The target is an anti-sigma factor antagonist from an unclassified Rivularia, or possibly one domain of it: MQTILESQKFTIVKLQNSITAANAYQIERKITTVLRENSHLNILVDLRQVEFMDSSGLMALMSSCKLAQSLQKRFSLCSVSNSLKIIIELTQLDNVFEIFESEAKYRETL

The starting design is an 86-residue minibinder: SKDEIIDIILRLYDSKILRFLFEAVDALQEAEQAGEEDEDGDDAEIEALEAILKYVEEEEDDDEEVRRYLKIIKERLEKRIKRDQQ

Here is the predicted structure of the unmutated complex.
């Protein structure tokens, strides 16, 4: 068990500012490039510095999560704002996204 | 399943319901940033949630999976609104 965990590394993608229709495609490409090209099985998207997200941003995260599932990679979010948590709960995305309060809490699961 | 939920939401992207959900997020984010003692933020959250509930109640779709998903959204909205009105 411990030997397997030590061989695993995770990749963190830190997003910032606003994620809207203007940049959602670029954000999705960044995440999916990491998913396809990085050998790590564990990918964390850190939203701590994201001040605003609209439906385009959420769609980018859902599409990235779907790709991660197809690649058998663990896709997780951390530091999700309270307002975005409400949307996630209303849409049942709380059954889709694995969400941690912080990067530190995520690291405890590795 | 996660794939089923994602696939349903992706099919709804061109519907008005996802846009109304994000109008609610925008109102909620404005309320959080305002953080004012006059409590306009709480009223904005309730108004946004009630607008989404009204839209979901009026939405009709021939797809049985979409109808089931809308019913779950409605139930979660109703619970959230009741909790916030305490």

The site is mostly helical. Target residues Leu58, Met59, Met62, Ile86, Ile87, Leu90, Leu93 and Val96 offer a hydrophobic surface, accompanied by polar residues such as Ser55, Lys66, Ser83 and Gln92. The starting binder meets it mainly through helices 1, 2 and 4.

All structures and binding effects here are computed, and none is measured. Each variant is made from and compared with the current lead, the best design up to that point.

## Variant 1

Problem: True or false: p.Arg76Asn would boost the binder's predicted affinity.

Solution: False; predicted affinity stays level, and the starting design remains the lead. In helix 4, Arg76 forms a salt bridge with target Asp94, hydrogen-bonds to the Glu89 backbone and rests against Leu90 and Gln92. Asn76 contacts only target Leu90, bonding to its backbone, which may offset the losses.

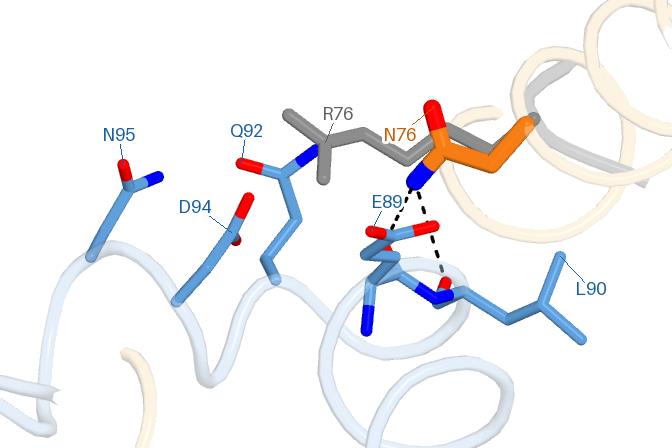
Binder p.Arg76Asn, old side chain gray and new orange, with target Glu89, Leu90, Gln92 and Asp94 in blue. Dashes in these pictures mark polar contacts in a single prediction; the text goes by what most predictions agree on, which may be fewer bonds.

## Variant 2

Problem: Would p.Tyr69Arg with p.Ile72Ser strengthen the binder's modelled grip?

Solution: No, the modelled grip weakens, and both are dropped. In helix 4, Tyr69 lies against target Thr91 and bonds to its backbone, while Ile72 meets target Gln92. The variant cannot be placed reliably on the target, so lost packing is only a possible explanation.

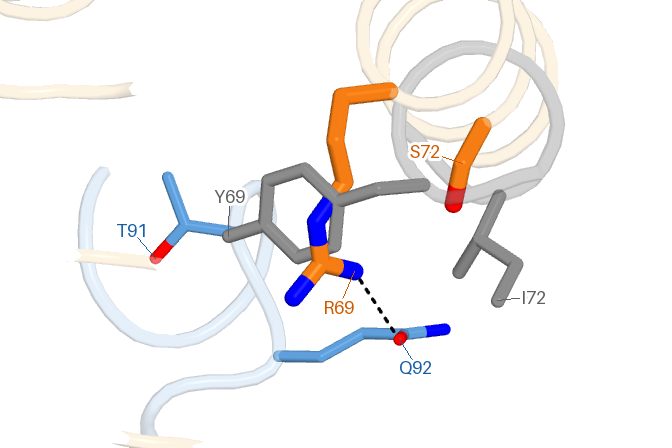
Binder p.Tyr69Arg and p.Ile72Ser with target Thr91 and Gln92.

## Variant 3

Problem: Label p.Leu10Phe as gain, loss or neutral for predicted binding.

Solution: Neutral in the prediction, so it is not kept. Leu10 in helix 1 touches target Met59, and the larger ring also reaches Met62 and Ser63. Elsewhere, binder Leu18 loses contact with target Ser55.

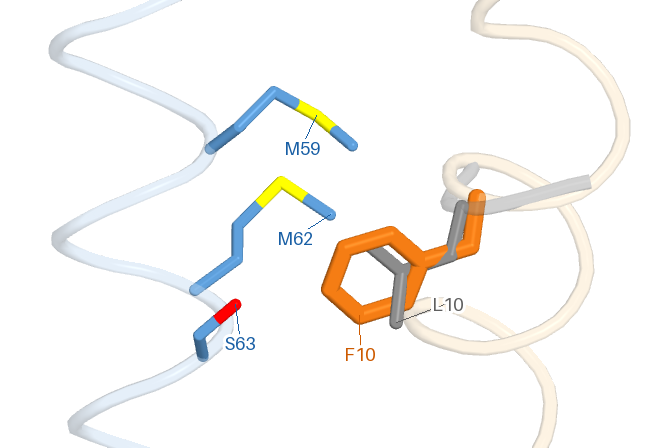
Binder p.Leu10Phe with target Met59, Met62 and Ser63.

## Variant 4

Problem: How would p.Ile5Val with p.Asp26Phe change engagement with the target?

Solution: Computed engagement is essentially unchanged, and neither is retained. In helix 1, the smaller Val5 preserves isoleucine's contacts with target Gln92 and Val96. In helix 2, Phe26 settles against target Phe52, which Asp26 only grazes, without evident benefit.

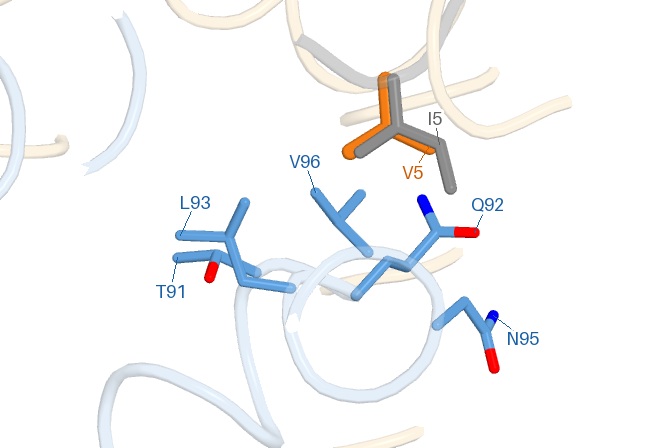
Binder p.Ile5Val with target Gln92 and Val96.

## Variant 5

Problem: Explain what p.Asp7Glu does to binding.

Solution: It leaves predicted binding about the same, so Asp7 stays. Either acid in helix 1 forms a salt bridge with target Lys66, suggesting that this pairing tolerates a longer side chain.

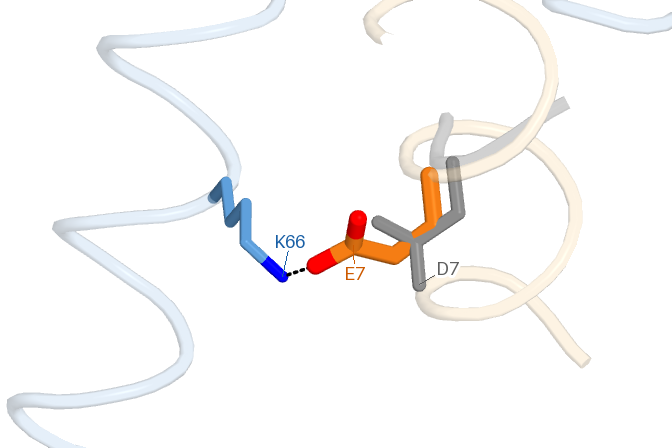
Binder p.Asp7Glu with target Lys66.

## Variant 6

Problem: True or false: p.Leu10Met would raise the expected affinity.

Solution: False; expected affinity holds steady, and the current lead stands. Methionine, hydrophobic like leucine, keeps the contact with target Met59. A new hydrogen bond between binder Tyr13 and target Ser56 brings no clear advantage.

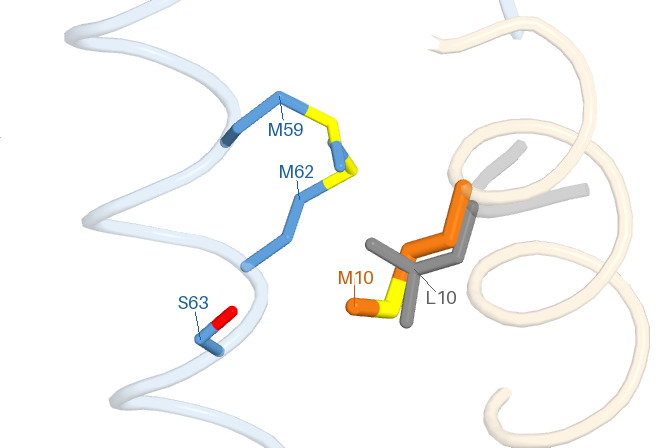
Binder p.Leu10Met with target Met59, Met62 and Ser63.

## Variant 7

Problem: Would p.Phe22Asn with p.Tyr69Phe tighten the binder's hold?

Solution: Yes, predicted binding strengthens, and this becomes the current lead. In helix 2, Phe22 covers target Asp54, Ser55, Leu58 and Ile87; Asn22 instead hydrogen-bonds to the side chain and backbone of target Ser55. Phe69 stays against target Thr91 but, lacking a hydroxyl, loses the backbone bond.

Binder Ile6 also gains target Met62 and Cys65, and binder Leu21 gains target Ser55. A small amide may suit the polar patch around that serine, but neither substitution is tested alone.

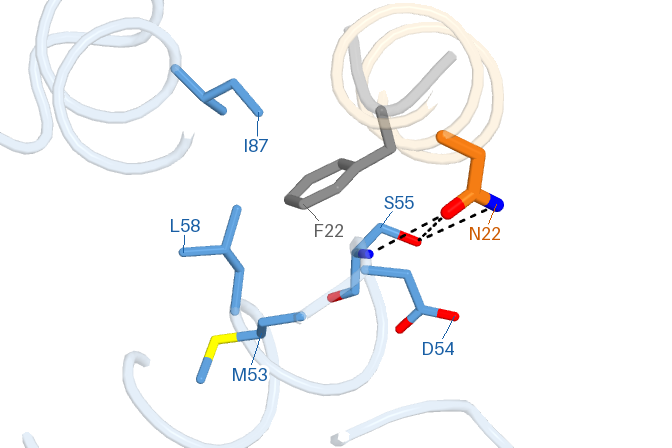
Binder p.Phe22Asn with target Asp54, Ser55, Leu58 and Ile87.

## Variant 8

Problem: Is p.Asp3Lys with p.Gln29Arg a gain, a loss or neutral for binding?

Solution: Neutral, as modelled, and neither carries forward. Position 3 in helix 1 only brushes target Gln69 with either charge. In helix 2, Arg29 leans on target Phe52 as Gln29 does in the current lead, so one long polar side chain seems to stand in for another.

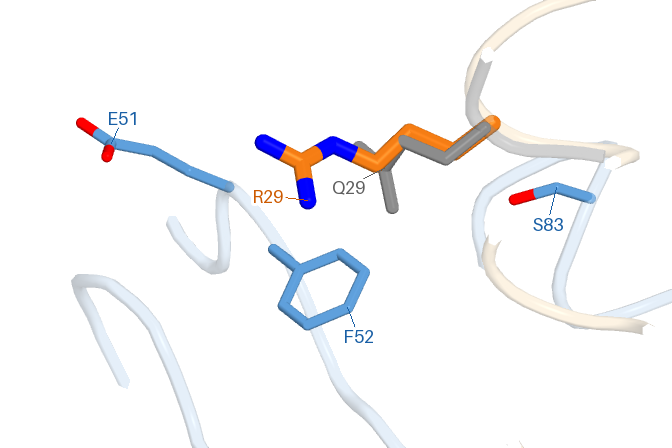
Binder p.Gln29Arg with target Glu51, Phe52 and Ser83.

## Variant 9

Problem: How would p.Gln29Met with p.Glu32Ala alter the binder's engagement?

Solution: Predicted engagement weakens, and the pair is discarded. Position 29 shifts from target Phe52 to Ser83, and Ala32 gives up glutamate's faint contact with target Asn82 and Ser83. Binder Ile6 and Val25 also lose target Cys65 and Asp54, respectively. This end of helix 2 may prefer polar residues, though the two effects are not separated.

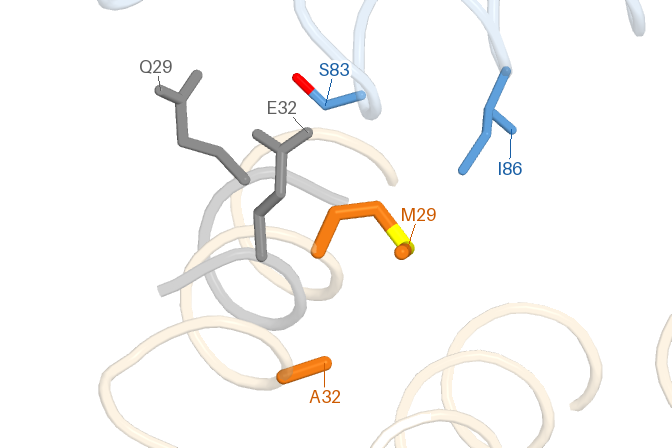
Binder p.Gln29Met and p.Glu32Ala with target Ser83 and Ile86, the old binder overlaid on the new pose.

## Variant 10

Problem: Explain the effect of p.Asp26Tyr on binding.

Solution: Computed binding is about the same, and the current lead stays. Tyr26 rests on target Phe52, which aspartate scarcely reaches. As in variant 4, an aromatic contact here appears to add little.

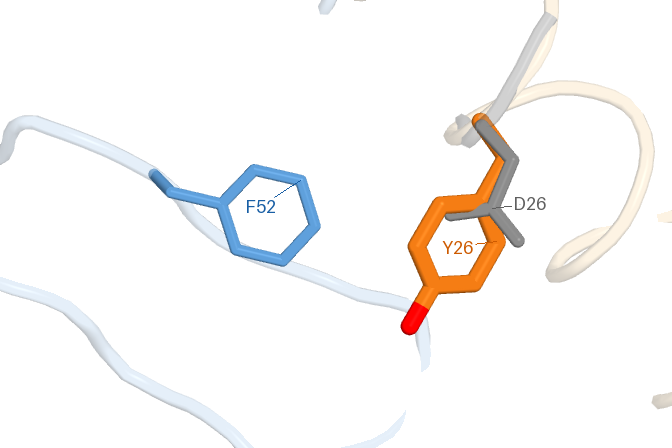
Binder p.Asp26Tyr with target Phe52.

## Variant 11

Problem: True or false: p.Val25Phe with p.Asp26Phe would boost predicted affinity.

Solution: True; predicted affinity rises greatly, and both enter the current lead. In helix 2, Val25 touches target Phe52, Asp54 and Ile87, whereas Phe25 nestles among target Met53, Asp54, Ser55, Leu58, Leu84 and Ile87. Position 26 goes from grazing target Phe52 to having no stable contact.

Binder Gln29 gains a hydrogen bond to the target Met53 backbone, and the backbones of binder Leu28 and Gln29 bond to target Ser83. The contacts suggest that Phe25 fills a largely hydrophobic hollow, but no variant isolates its contribution.

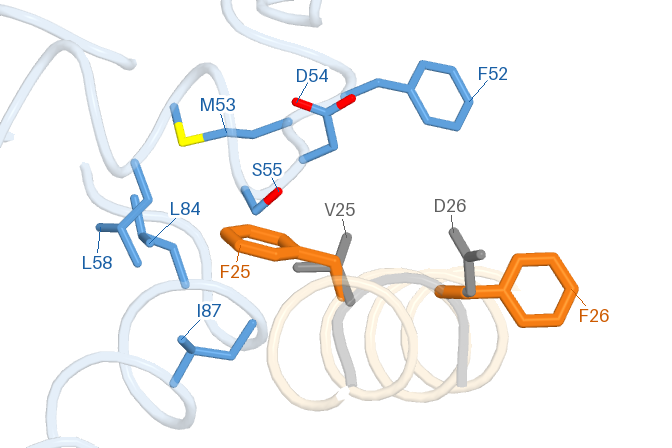
Binder p.Val25Phe and p.Asp26Phe with target Phe52, Met53, Leu58, Leu84 and Ile87.

## Variant 12

Problem: Would p.Arg76Asn strengthen the grip of the current lead?

Solution: Yes, the modelled grip strengthens, and Asn76 is kept. As in variant 1, it trades arginine's contacts with target Glu89, Gln92 and Asp94 for a bond to the Leu90 backbone, while still touching that leucine. Binder Ile73 loosens from target Leu90. These contacts do not explain why the same trade now helps; its value apparently depends on the rest of the binder.

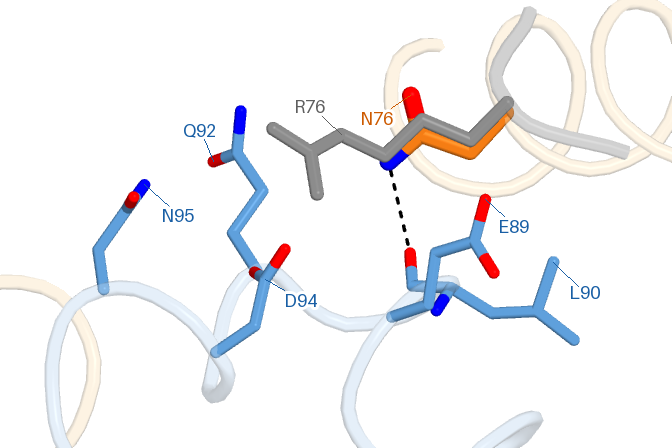
Binder p.Arg76Asn with target Glu89, Leu90, Gln92 and Asp94.

## Variant 13

Problem: Label p.Lys2Thr with p.Ile9Tyr as gain, loss or neutral for binding.

Solution: A predicted loss, so neither is adopted. In helix 1, Thr2 keeps lysine's contact with target Val96 but loses Asn95. Tyr9 retains isoleucine's contacts with target Met62 and Leu93 and reaches Thr91, bonding to its backbone. The bulky polar ring may fit poorly despite that bond, or the shorter Thr2 may be responsible.

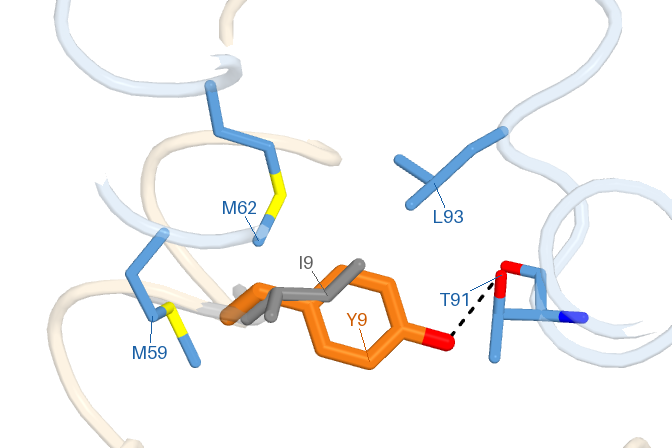
Binder p.Ile9Tyr with target Met62, Thr91 and Leu93.

## Variant 14

Problem: How would p.Ile9Ala with p.Glu23Asp change engagement?

Solution: Computed engagement weakens sharply, and both are rejected. Ile9 sits against target Met62 and Leu93, whereas Ala9 only skims target Met59 and Met62. Position 23 in helix 2 has no stable target contact with either acid. Lost hydrophobic packing is the likelier cause, although aspartate could also destabilize the helix.

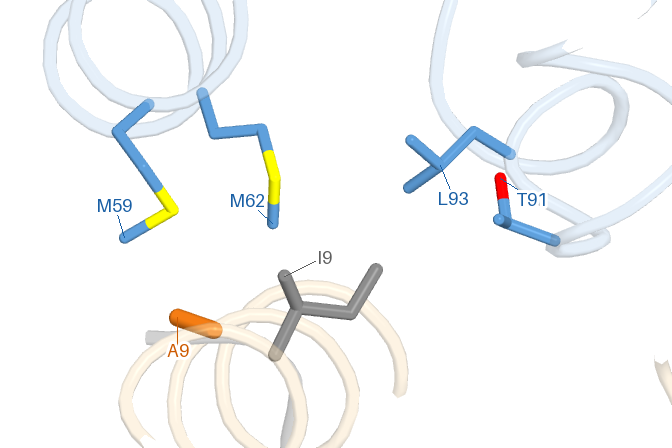
Binder p.Ile9Ala with target Met59, Met62 and Leu93.

## Variant 15

Problem: Explain what p.Gln29Met alone does to binding.

Solution: It impairs predicted binding, so Gln29 stays. Methionine touches target Phe52 and Ser83 but cannot reproduce glutamine's bond to the Met53 backbone. The backbone bonds from binder positions 28 and 29 to target Ser83 also disappear. Together with variants 8 and 9, this suggests a preference for a polar side chain here.

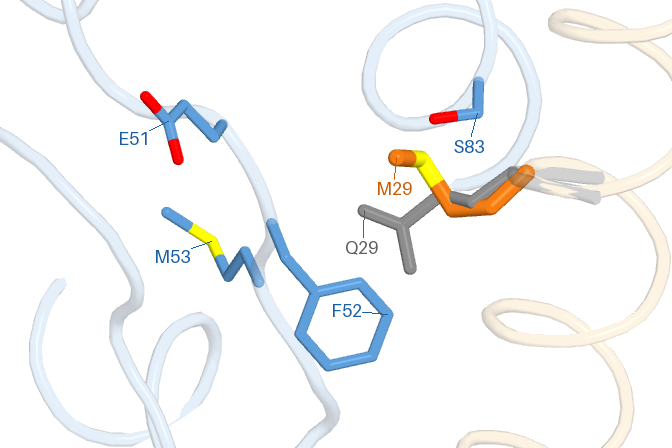
Binder p.Gln29Met with target Phe52, Met53 and Ser83.

## Variant 16

Problem: True or false: p.Ile73Val with p.Leu77Ala would increase expected affinity.

Solution: False; expected affinity falls, and the current lead holds. In helix 4, Val73 meets target Leu90 more fully than isoleucine does, but Ala77 nearly loses leucine's contact with it. Binder Ala24 loses target Ile87, and binder Glu45 loses its bond to target Asn82. Trimming both side chains may leave the interface less well filled.

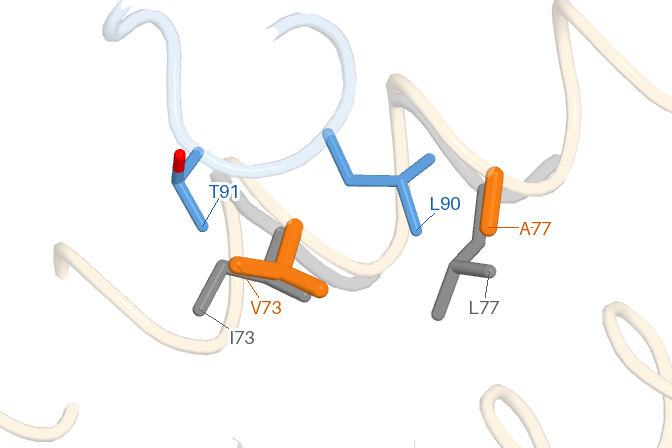
Binder p.Ile73Val and p.Leu77Ala with target Leu90 and Thr91.

## Variant 17

Problem: Would p.Phe20Tyr with p.Phe69Trp strengthen the binder's hold?

Solution: No, the predicted hold is much weaker, and neither is kept. In helix 2, Tyr20 loses phenylalanine's light touch on target Leu90 and Thr91. Trp69 rests on target Thr91 as Phe69 does, while binder Ala24 loses target Ile87. The larger side chains may crowd the binder's helices, but the contacts do not account for so large a drop.

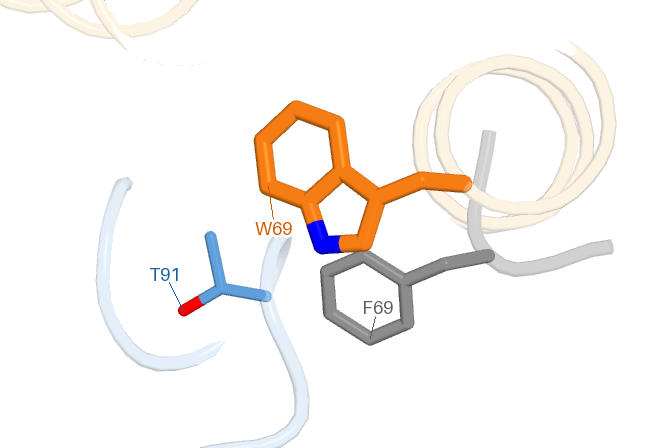
Binder p.Phe69Trp with target Thr91.

## Variant 18

Problem: Classify p.Ile72Arg as gain, loss or neutral for binding.

Solution: A computed loss, so Ile72 remains. Both side chains lie against target Gln92, so the contacts offer no explanation. A compact hydrophobic residue may suit this spot better than a polar one, which would also fit variant 2.

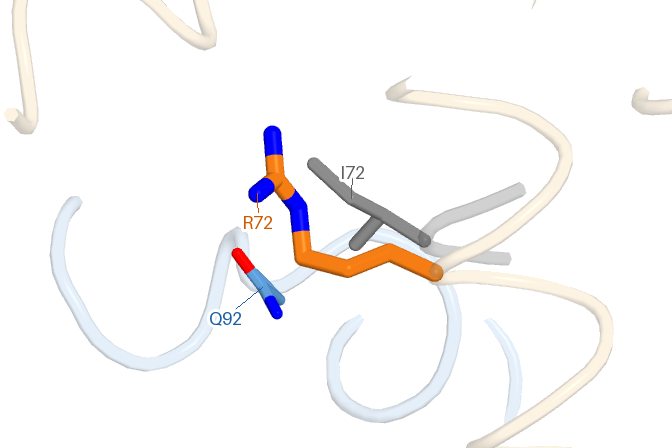
Binder p.Ile72Arg with target Gln92.

## The resulting design

The best design overall is variant 12: SKDEIIDIILRLYDSKILRFLNEAFFALQEAEQAGEEDEDGDDAEIEALEAILKYVEEEEDDDEEVRRFLKIIKENLEKRIKRDQQ

It carries p.Phe22Asn, p.Val25Phe, p.Asp26Phe, p.Tyr69Phe and p.Arg76Asn. Its predicted binding is far better than that of the starting design, and its interface is modelled with confidence.

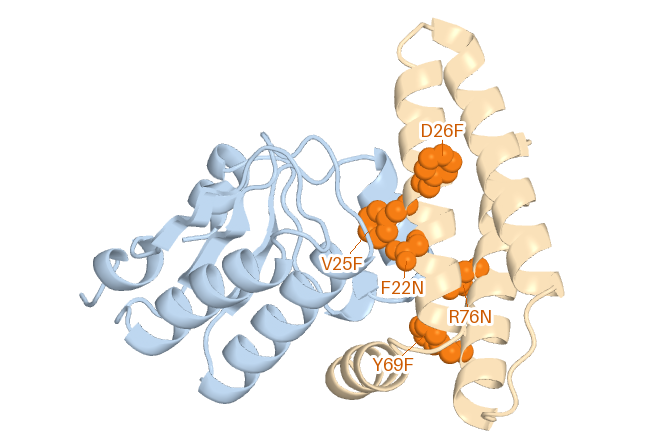
The final complex, with the target pale blue, the binder pale orange and side chains that differ from the start as orange spheres.

## What this target wants

On binder helix 2, the predictions favor an aromatic residue flanked by polar ones. Phe25 sits among target Met53, Leu58, Leu84 and Ile87, while Asn22 and Gln29 hydrogen-bond to target Ser55 and Met53, respectively.

On helix 1, they favor a medium-sized hydrophobic residue, Ile9, against target Met62 and Leu93. Binder position 7 accepts either acid opposite target Lys66, and position 10 tolerates several hydrophobic side chains.

On helix 4, they favor Phe69, Ile72 and Leu77 against target Thr91, Gln92 and Leu90, respectively. Binder Asn76 helps only in the later background.

The predictions argue against binder Met29 and Arg72, each tested alone. Paired substitutions also caution, less directly, against alanine or tyrosine at position 9, trimming positions 73 and 77, and enlarging positions 20 and 69. Extra contacts alone, as at positions 10 and 26, do not ensure better predicted binding.